# Varying a nanobody against a CENP-V/GFA domain-containing protein

The target is a CENP-V/GFA domain-containing protein from Pseudomonadota.

Target sequence: MSRSGGCLCGKVRYEAKADPMMTGVCHCKNCQKQAGSAFSTLAAFQKADLSFSGEMSLYEDSDTDTGNTVKRFFCGTCGSPLYSQVPAQPDMAYLKTGTLDDTEGFVAMFHCWSSTKQDWVELNPDVPAFEQNPPG

Starting nanobody, numbered sequentially along the chain: QLQLVESGGGLVQPGGSLRLSCEASGFTSKYDVYYWYRQAPGKQRELVAFITNGGWKAYADSVKGRFTISRDNAKNTVYLQMNSLRPEDTAIYYCAKFEADRYTQKLYWGKGTPVTVSS

Here is the predicted structure of the unmutated complex.
Amino acid sequence: MSRSGGCLCGKVRYEAKADPMMTGVCHCKNCQKQAGSAFSTLAAFQKADLSFSGEMSLYEDSDTDTGNTVKRFFCGTCGSPLYSQVPAQPDMAYLKTGTLDDTEGFVAMFHCWSSTKQDWVELNPDVPAFEQNPPG
Amino acid sequence: QLQLVESGGGLVQPGGSLRLSCEASGFTSKYDVYYWYRQAPGKQRELVAFITNGGWKAYADSVKGRFTISRDNAKNTVYLQMNSLRPEDTAIYYCAKFEADRYTQKLYWGKGTPVTVSS
């Protein structure tokens, strides 16, 4: 995986100065809708390790199963989702790995919200899958 | 080949503490995850905790607040500090490491280290 990426139209770009702390897959219904996909692939970074250029739009997703508001940042021109932020973890950013310049070598270290995973999606049985968020 | 060697298991009284270690040797990928699993006699193997190369951690509810996972990347070693041990923590504890490259994704297992909590 690269350390750089951006939205489809190129107006929003980013660079990370460190490797991600975690890479995983979320199967929750909000992530499915936001990604327009069966799941969302994500990488966790300290926000201080990310630099963005270009303007992003914000959607405050307050109707979540956990009751937490999730801030979802995206390109207002092309719609590409870029990252999410949870208020309980204000120093963390969850980058949408589909926006990386090079996506080869993505690893699902775990799956969350397997309780809402689409049935046709098969998971590696060696990788932990949590019915909701990982405890911790 | 990646090799995992656990140590630090043993017999301990309820309320006691143990520190498990797992040393990895061999080539490792850039993105890795260490897991601790345990298996009690007659029960299914269960996840206890995991830690990523970036220090992101998760714990099973049954051990949260009592166990702490940590890693020393310079030594290629993961630790499980187990405090306030209970008889139900009696199990064989397995270290596992998930490694992936473009062509393979594989979970490697240690041989396990037995932990017995009894008076």

Every structure and every effect on binding described here comes from computation, not from an experiment.

## Round 1: V33E/F50L

Q: What does V33E/F50L do to the starting nanobody?

A: Predicted binding is reduced, so the start remains the working design. V33 in CDR1 normally rests on target M109, and F50 in CDR2 on target F110 and F130. The variant cannot be placed reliably on the target. A charge beside methionine and a smaller side chain against the aromatic rings could each be responsible.

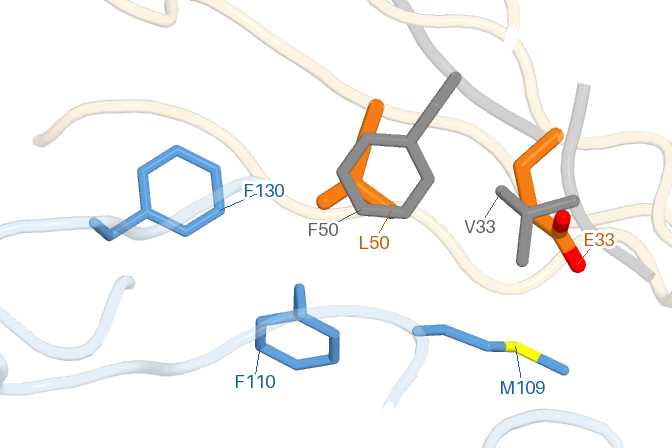
V33E/F50L near target M109, F110 and F130, with old side chains gray, new ones orange and target residues blue. Throughout, dashed lines are the polar contacts of just the one model drawn; some don't hold up in repeat predictions, and the text doesn't count them.

## Round 2: Y35F/Q105Y

Q: How does Y35F/Q105Y fare?

A: Predicted binding is essentially unchanged, and the pair is not kept. In CDR1, F35 still meets target P128 but lacks the hydroxyl that bonded to the backbone of target M109. In CDR3, Y105 lies against target V127, whereas glutamine only grazed the surface. Other contacts shift too, so gains and losses may cancel.

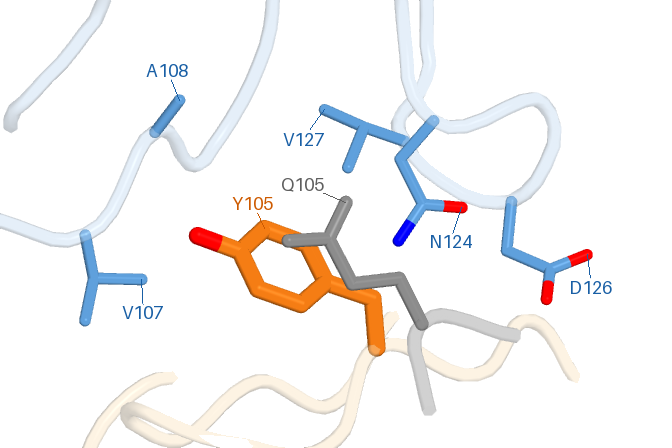
Q105Y near target V107, N124 and V127, with the old binder overlaid on the new pose.

## Round 3: Y59S

Q: What follows from Y59S in CDR2?

A: The substitution is predicted to be neutral, and Y59 stays. Its hydrogen bond to target P135 runs from backbone to backbone. Serine only brushes target P135 and G136, while binder F50 picks up target P134. The tyrosine ring apparently contributes little here.

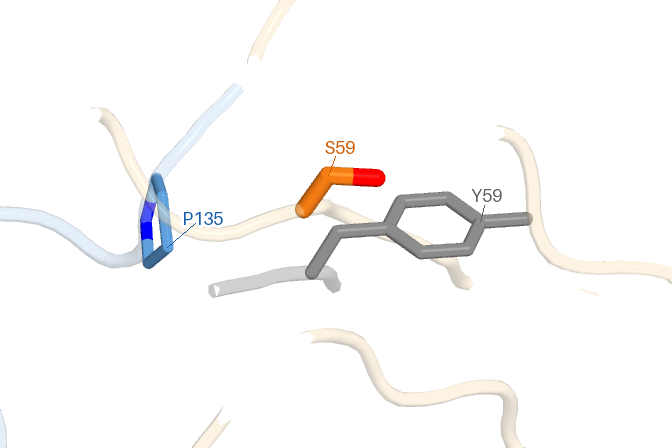
Y59S beside target P135.

## Round 4: A58T/F98W

Q: How does A58T/F98W compare with the working design?

A: It is a better predicted binder and becomes the working design. In CDR2, alanine hardly reached target P134 and P135, whereas threonine sits against target F130. In CDR3, tryptophan meets target V107 and V127 just as phenylalanine did, and framework D61 gains contact with target P135. The larger side chains may cover these nonpolar patches more fully, though neither can be credited alone.

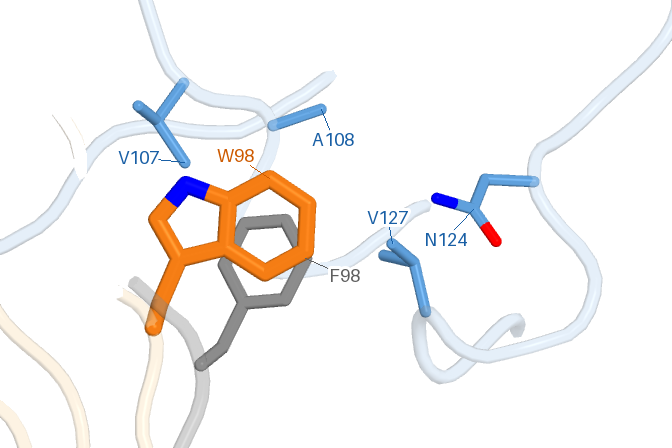
F98W among target V107, A108, N124 and V127.

## Round 5: V33Q

Q: What is the effect of V33Q in CDR1?

A: Predicted affinity decreases sharply, and valine is retained. Both side chains touch target M109, so the contacts alone do not explain the drop. Glutamine may pay a price for burying its polar amide against methionine, which would also fit the result with glutamate in round 1.

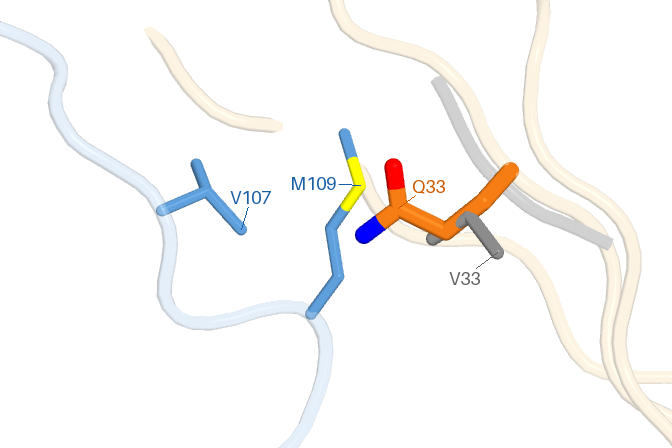
V33Q near target V107 and M109.

## Round 6: N53S/T58S

Q: What happens with two serines in CDR2, N53S/T58S?

A: The pair is predicted to impair binding and is dropped. N53 had no consistent partner, and S53 only skims target M109. S58 hydrogen-bonds to the backbone of target P135 but gives up threonine's contact with target F130, and binder D61 loses target P135. The new bond may not repay the lost packing, although N53S could also contribute.

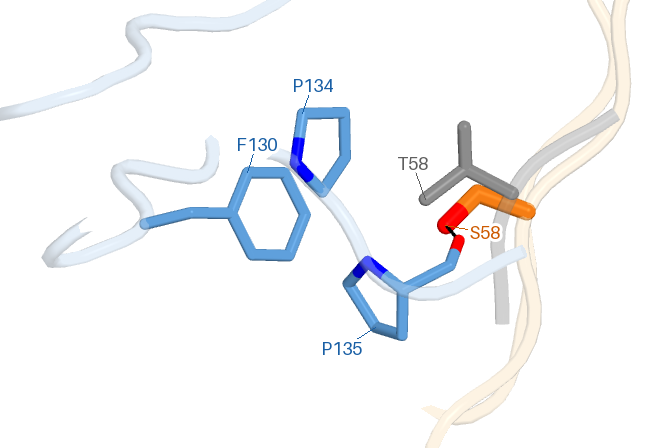
T58S with target F130, P134 and P135.

## Round 7: Y35K/W56F

Q: Where does Y35K/W56F leave the nanobody?

A: It is a far poorer predicted binder, and neither substitution is kept. In the working design, Y35 bonds to the backbone of target M109 and leans on target P128, while W56 in CDR2 covers target M21, M22, A44, M92 and Y94. The variant has no dependable pose. Either a charge at a largely nonpolar site or the smaller ring could be at fault.

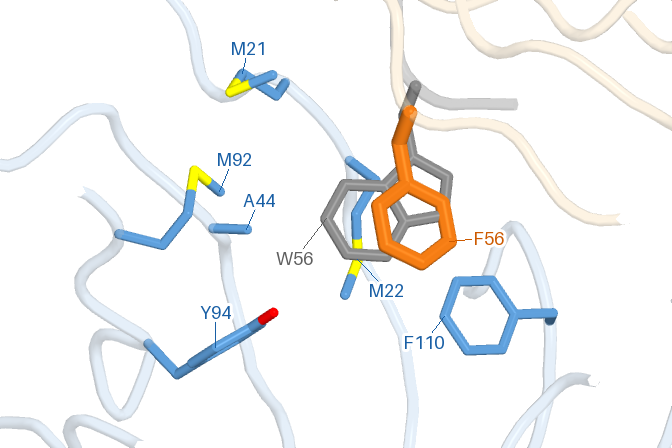
W56F near target M21, M22, A44, M92, Y94 and F110.

## Round 8: Y34F/A100G

Q: What comes of Y34F/A100G?

A: Predicted binding is improved, and both substitutions are carried forward. Position 34 in CDR1 has no lasting target contact with either ring, and glycine in CDR3 gives up alanine's faint touch on target V107. Elsewhere, binder K64 now meets target P135 and binder Q105 meets target V107. The benefit may be indirect, perhaps through glycine letting CDR3 settle differently, but the two effects cannot be separated.

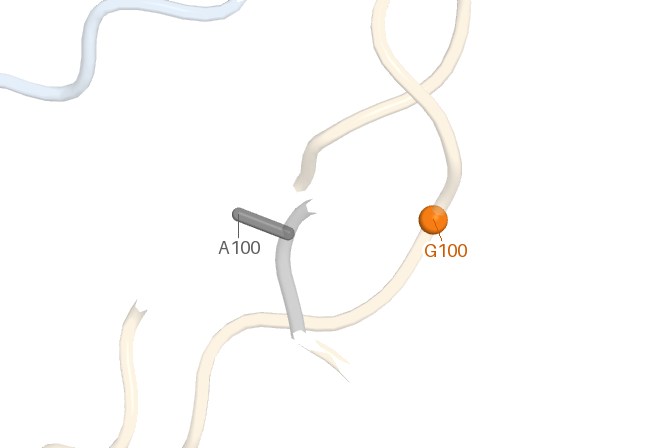
A100G with the old binder overlaid on the new pose and no target residue close enough to draw.

## Round 9: F50R

Q: How does F50R in CDR2 turn out?

A: It is predicted to be strongly deleterious, so F50 stays. Phenylalanine lies against target F110, whereas the arginine variant yields no trustworthy complex. A flexible, charged side chain probably suits this aromatic patch poorly.

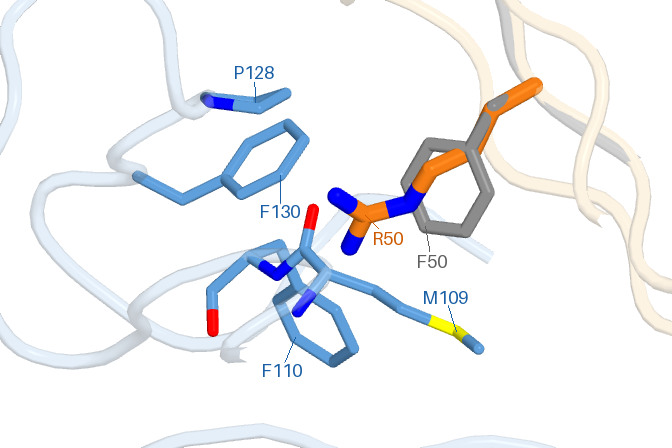
F50R laid onto the earlier design's pose, near target M109, F110, P128 and F130.

## Round 10: K57I

Q: What does K57I in CDR2 change?

A: Predicted affinity increases, and I57 joins the working design. Neither residue holds a steady contact with the target, so the contacts offer no explanation. One possibility is that isoleucine, which favors extended backbones, steadies its interface neighbors, binder W56 and T58.

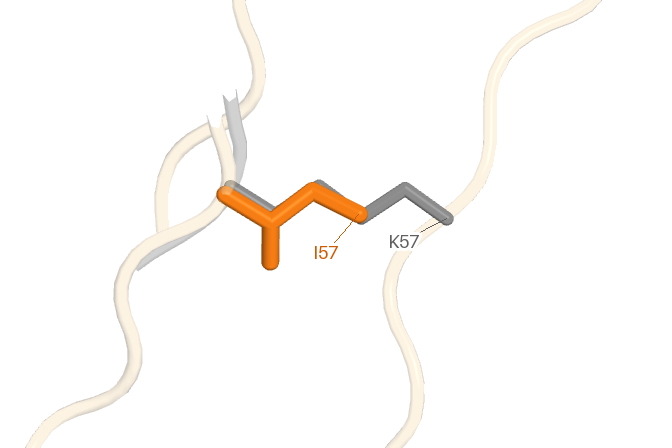
K57I, with no target residue near enough to show.

## Round 11: T58S/W98F

Q: How does the working design respond to T58S/W98F?

A: Predicted binding is greatly reduced, and the pair is discarded. S58 trades packing against target F130 and P134 for a hydrogen bond to the backbone of target P135. F98 keeps target V127 but loses target V107. Binder Y31, W56 and R102 also lose their links to target G105, A44 and D102, respectively. As in round 4, bulk at these positions appears useful, though each one's share is unknown.

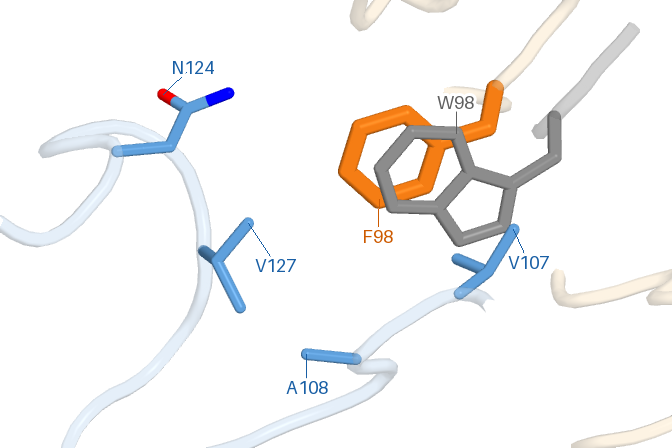
W98F beside target V107, A108, N124 and V127.

## Round 12: R102N/L107V

Q: What about R102N/L107V, both in CDR3?

A: This variant is a poorer predicted binder and is set aside. Binder R102 formed a salt bridge with target D102, whereas neutral asparagine merely grazes target E104. Valine, like leucine, touches target D126. CDR1 also shifts: K30 pairs with target D19, and Y31 leaves target G105, V107 and M109 for D19 and P20. The lost salt bridge, the shorter valine or this rearrangement could each matter.

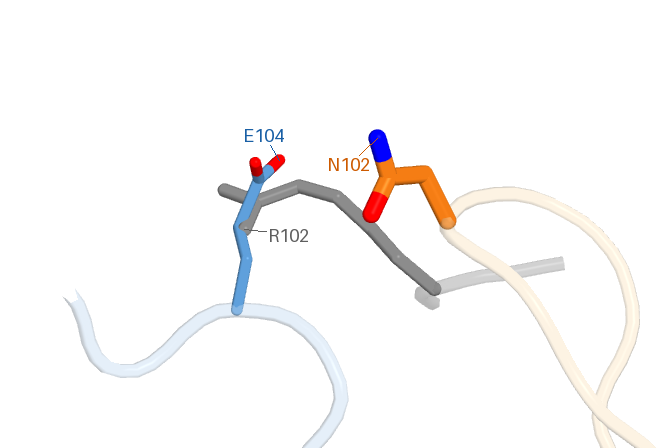
R102N near target E104, with the old binder overlaid on the new pose.

## Round 13: F50Y/T52F

Q: What is the result of F50Y/T52F in CDR2?

A: Predicted affinity decreases steeply, and the working design stands. F50 normally contacts target F110, and T52 hydrogen-bonds to the backbone of target M21. The variant's placement is too uncertain to read. A ring at position 52 cannot replace threonine's hydroxyl and may crowd the target strand, while tyrosine at 50 may bring an unsatisfied polar group into the interface.

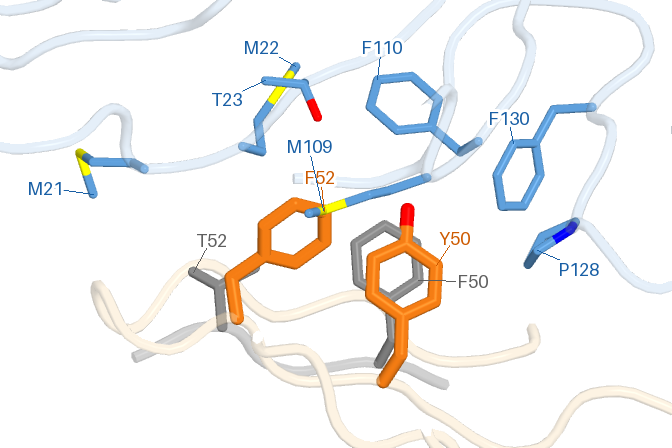
F50Y/T52F near target M21, M22, M109, F110 and F130.

## Round 14: F34M/T104L

Q: How does F34M/T104L perform?

A: The pair is predicted to be neutral and is not adopted. Neither position 34 in CDR1 nor 104 in CDR3 consistently touches the target, before or after. Binder K64 gains a hydrogen bond to the backbone of target G136, with no evident net benefit.

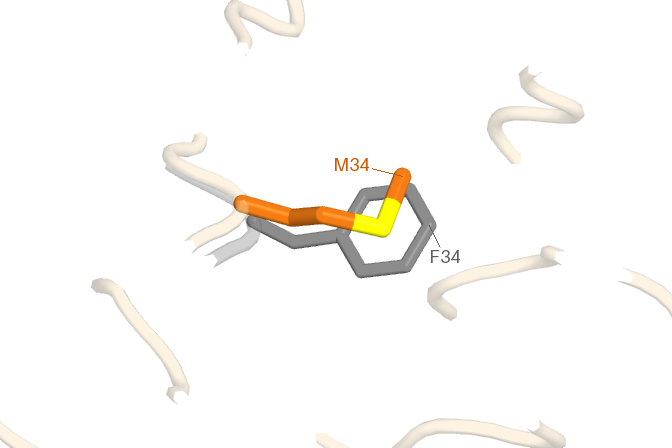
F34M, with no target residue within drawing range.

## Round 15: W56F

Q: What does W56F do on its own?

A: Predicted binding is about the same, and W56 remains. The smaller CDR2 ring keeps target M22, A44 and M92, loses Y94 and F110, and adds M21, amid other contact shifts. Either aromatic residue seems adequate on this hydrophobic patch. That points to Y35K as the likelier problem in round 7, although the working design has changed since.

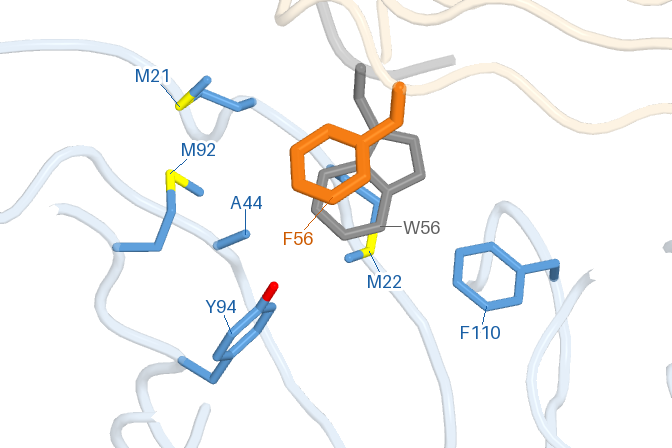
W56F against target M21, M22, A44, M92, Y94 and F110.

## Round 16: L107N

Q: What effect does L107N in CDR3 have?

A: It is predicted to impair binding severely, so leucine stays. Asparagine keeps leucine's contact with target D126 and adds a hydrogen bond to its backbone. However, binder R102 loses its salt bridge to target D102, and binder Y103 and T58 part from target E104 and P134, respectively. The local bond may come at the expense of the wider fit.

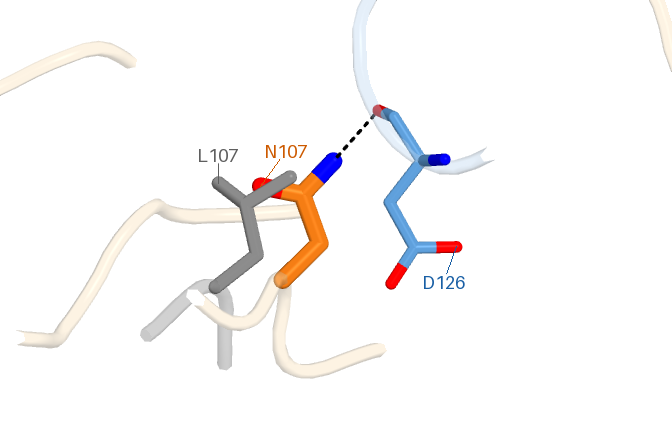
L107N beside target D126.

## The resulting design: Y34F/K57I/A58T/F98W/A100G

The best design of the series combines the substitutions from rounds 4, 8 and 10. It is a far better predicted binder than the start, and its interface is modelled with confidence.

Final sequence: QLQLVESGGGLVQPGGSLRLSCEASGFTSKYDVFYWYRQAPGKQRELVAFITNGGWITYADSVKGRFTISRDNAKNTVYLQMNSLRPEDTAIYYCAKWEGDRYTQKLYWGKGTPVTVSS

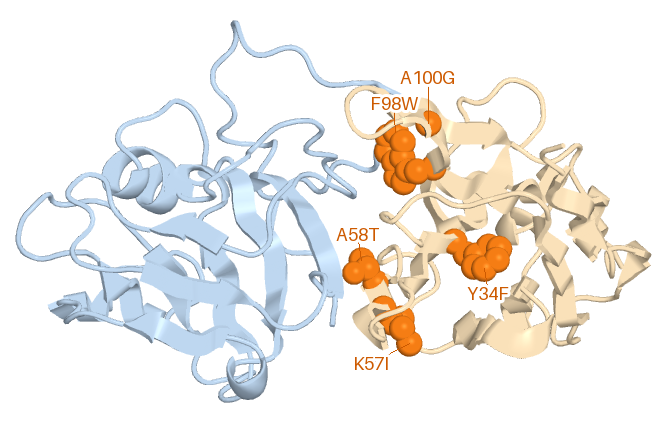
The whole final complex, with the target pale blue, the binder pale orange and the side chains that differ from the start as orange spheres.

## What this target wants from a binder

The predictions favor hydrophobic coverage of the target's methionines, valines and aromatic rings. That means a small nonpolar residue at binder position 33 for target M109, phenylalanine at 50 for target F110, and tryptophan or phenylalanine at 56 for target M22, A44 and M92. Binder T58 and W98 are favored as a pair, the first on target F130 and P134, the second on target V107 and V127.

Polar contacts accompany this packing in the preferred model. Binder Y31, Y35, Y37 and T52 bond to the target backbone, although the Y35 hydroxyl may be dispensable, and binder R102 pairs with target D102. Leucine is preferred over asparagine at binder position 107. Away from direct contact, the predictions favor I57 and the Y34F/A100G pair.

They disfavor glutamine at binder position 33 and arginine at 50. Paired substitutions also caution against a charge at 33 or 35, a bulky ring at 52 and serine at 58. An added hydrogen bond is no reason to expect tighter binding when packing is lost along with it.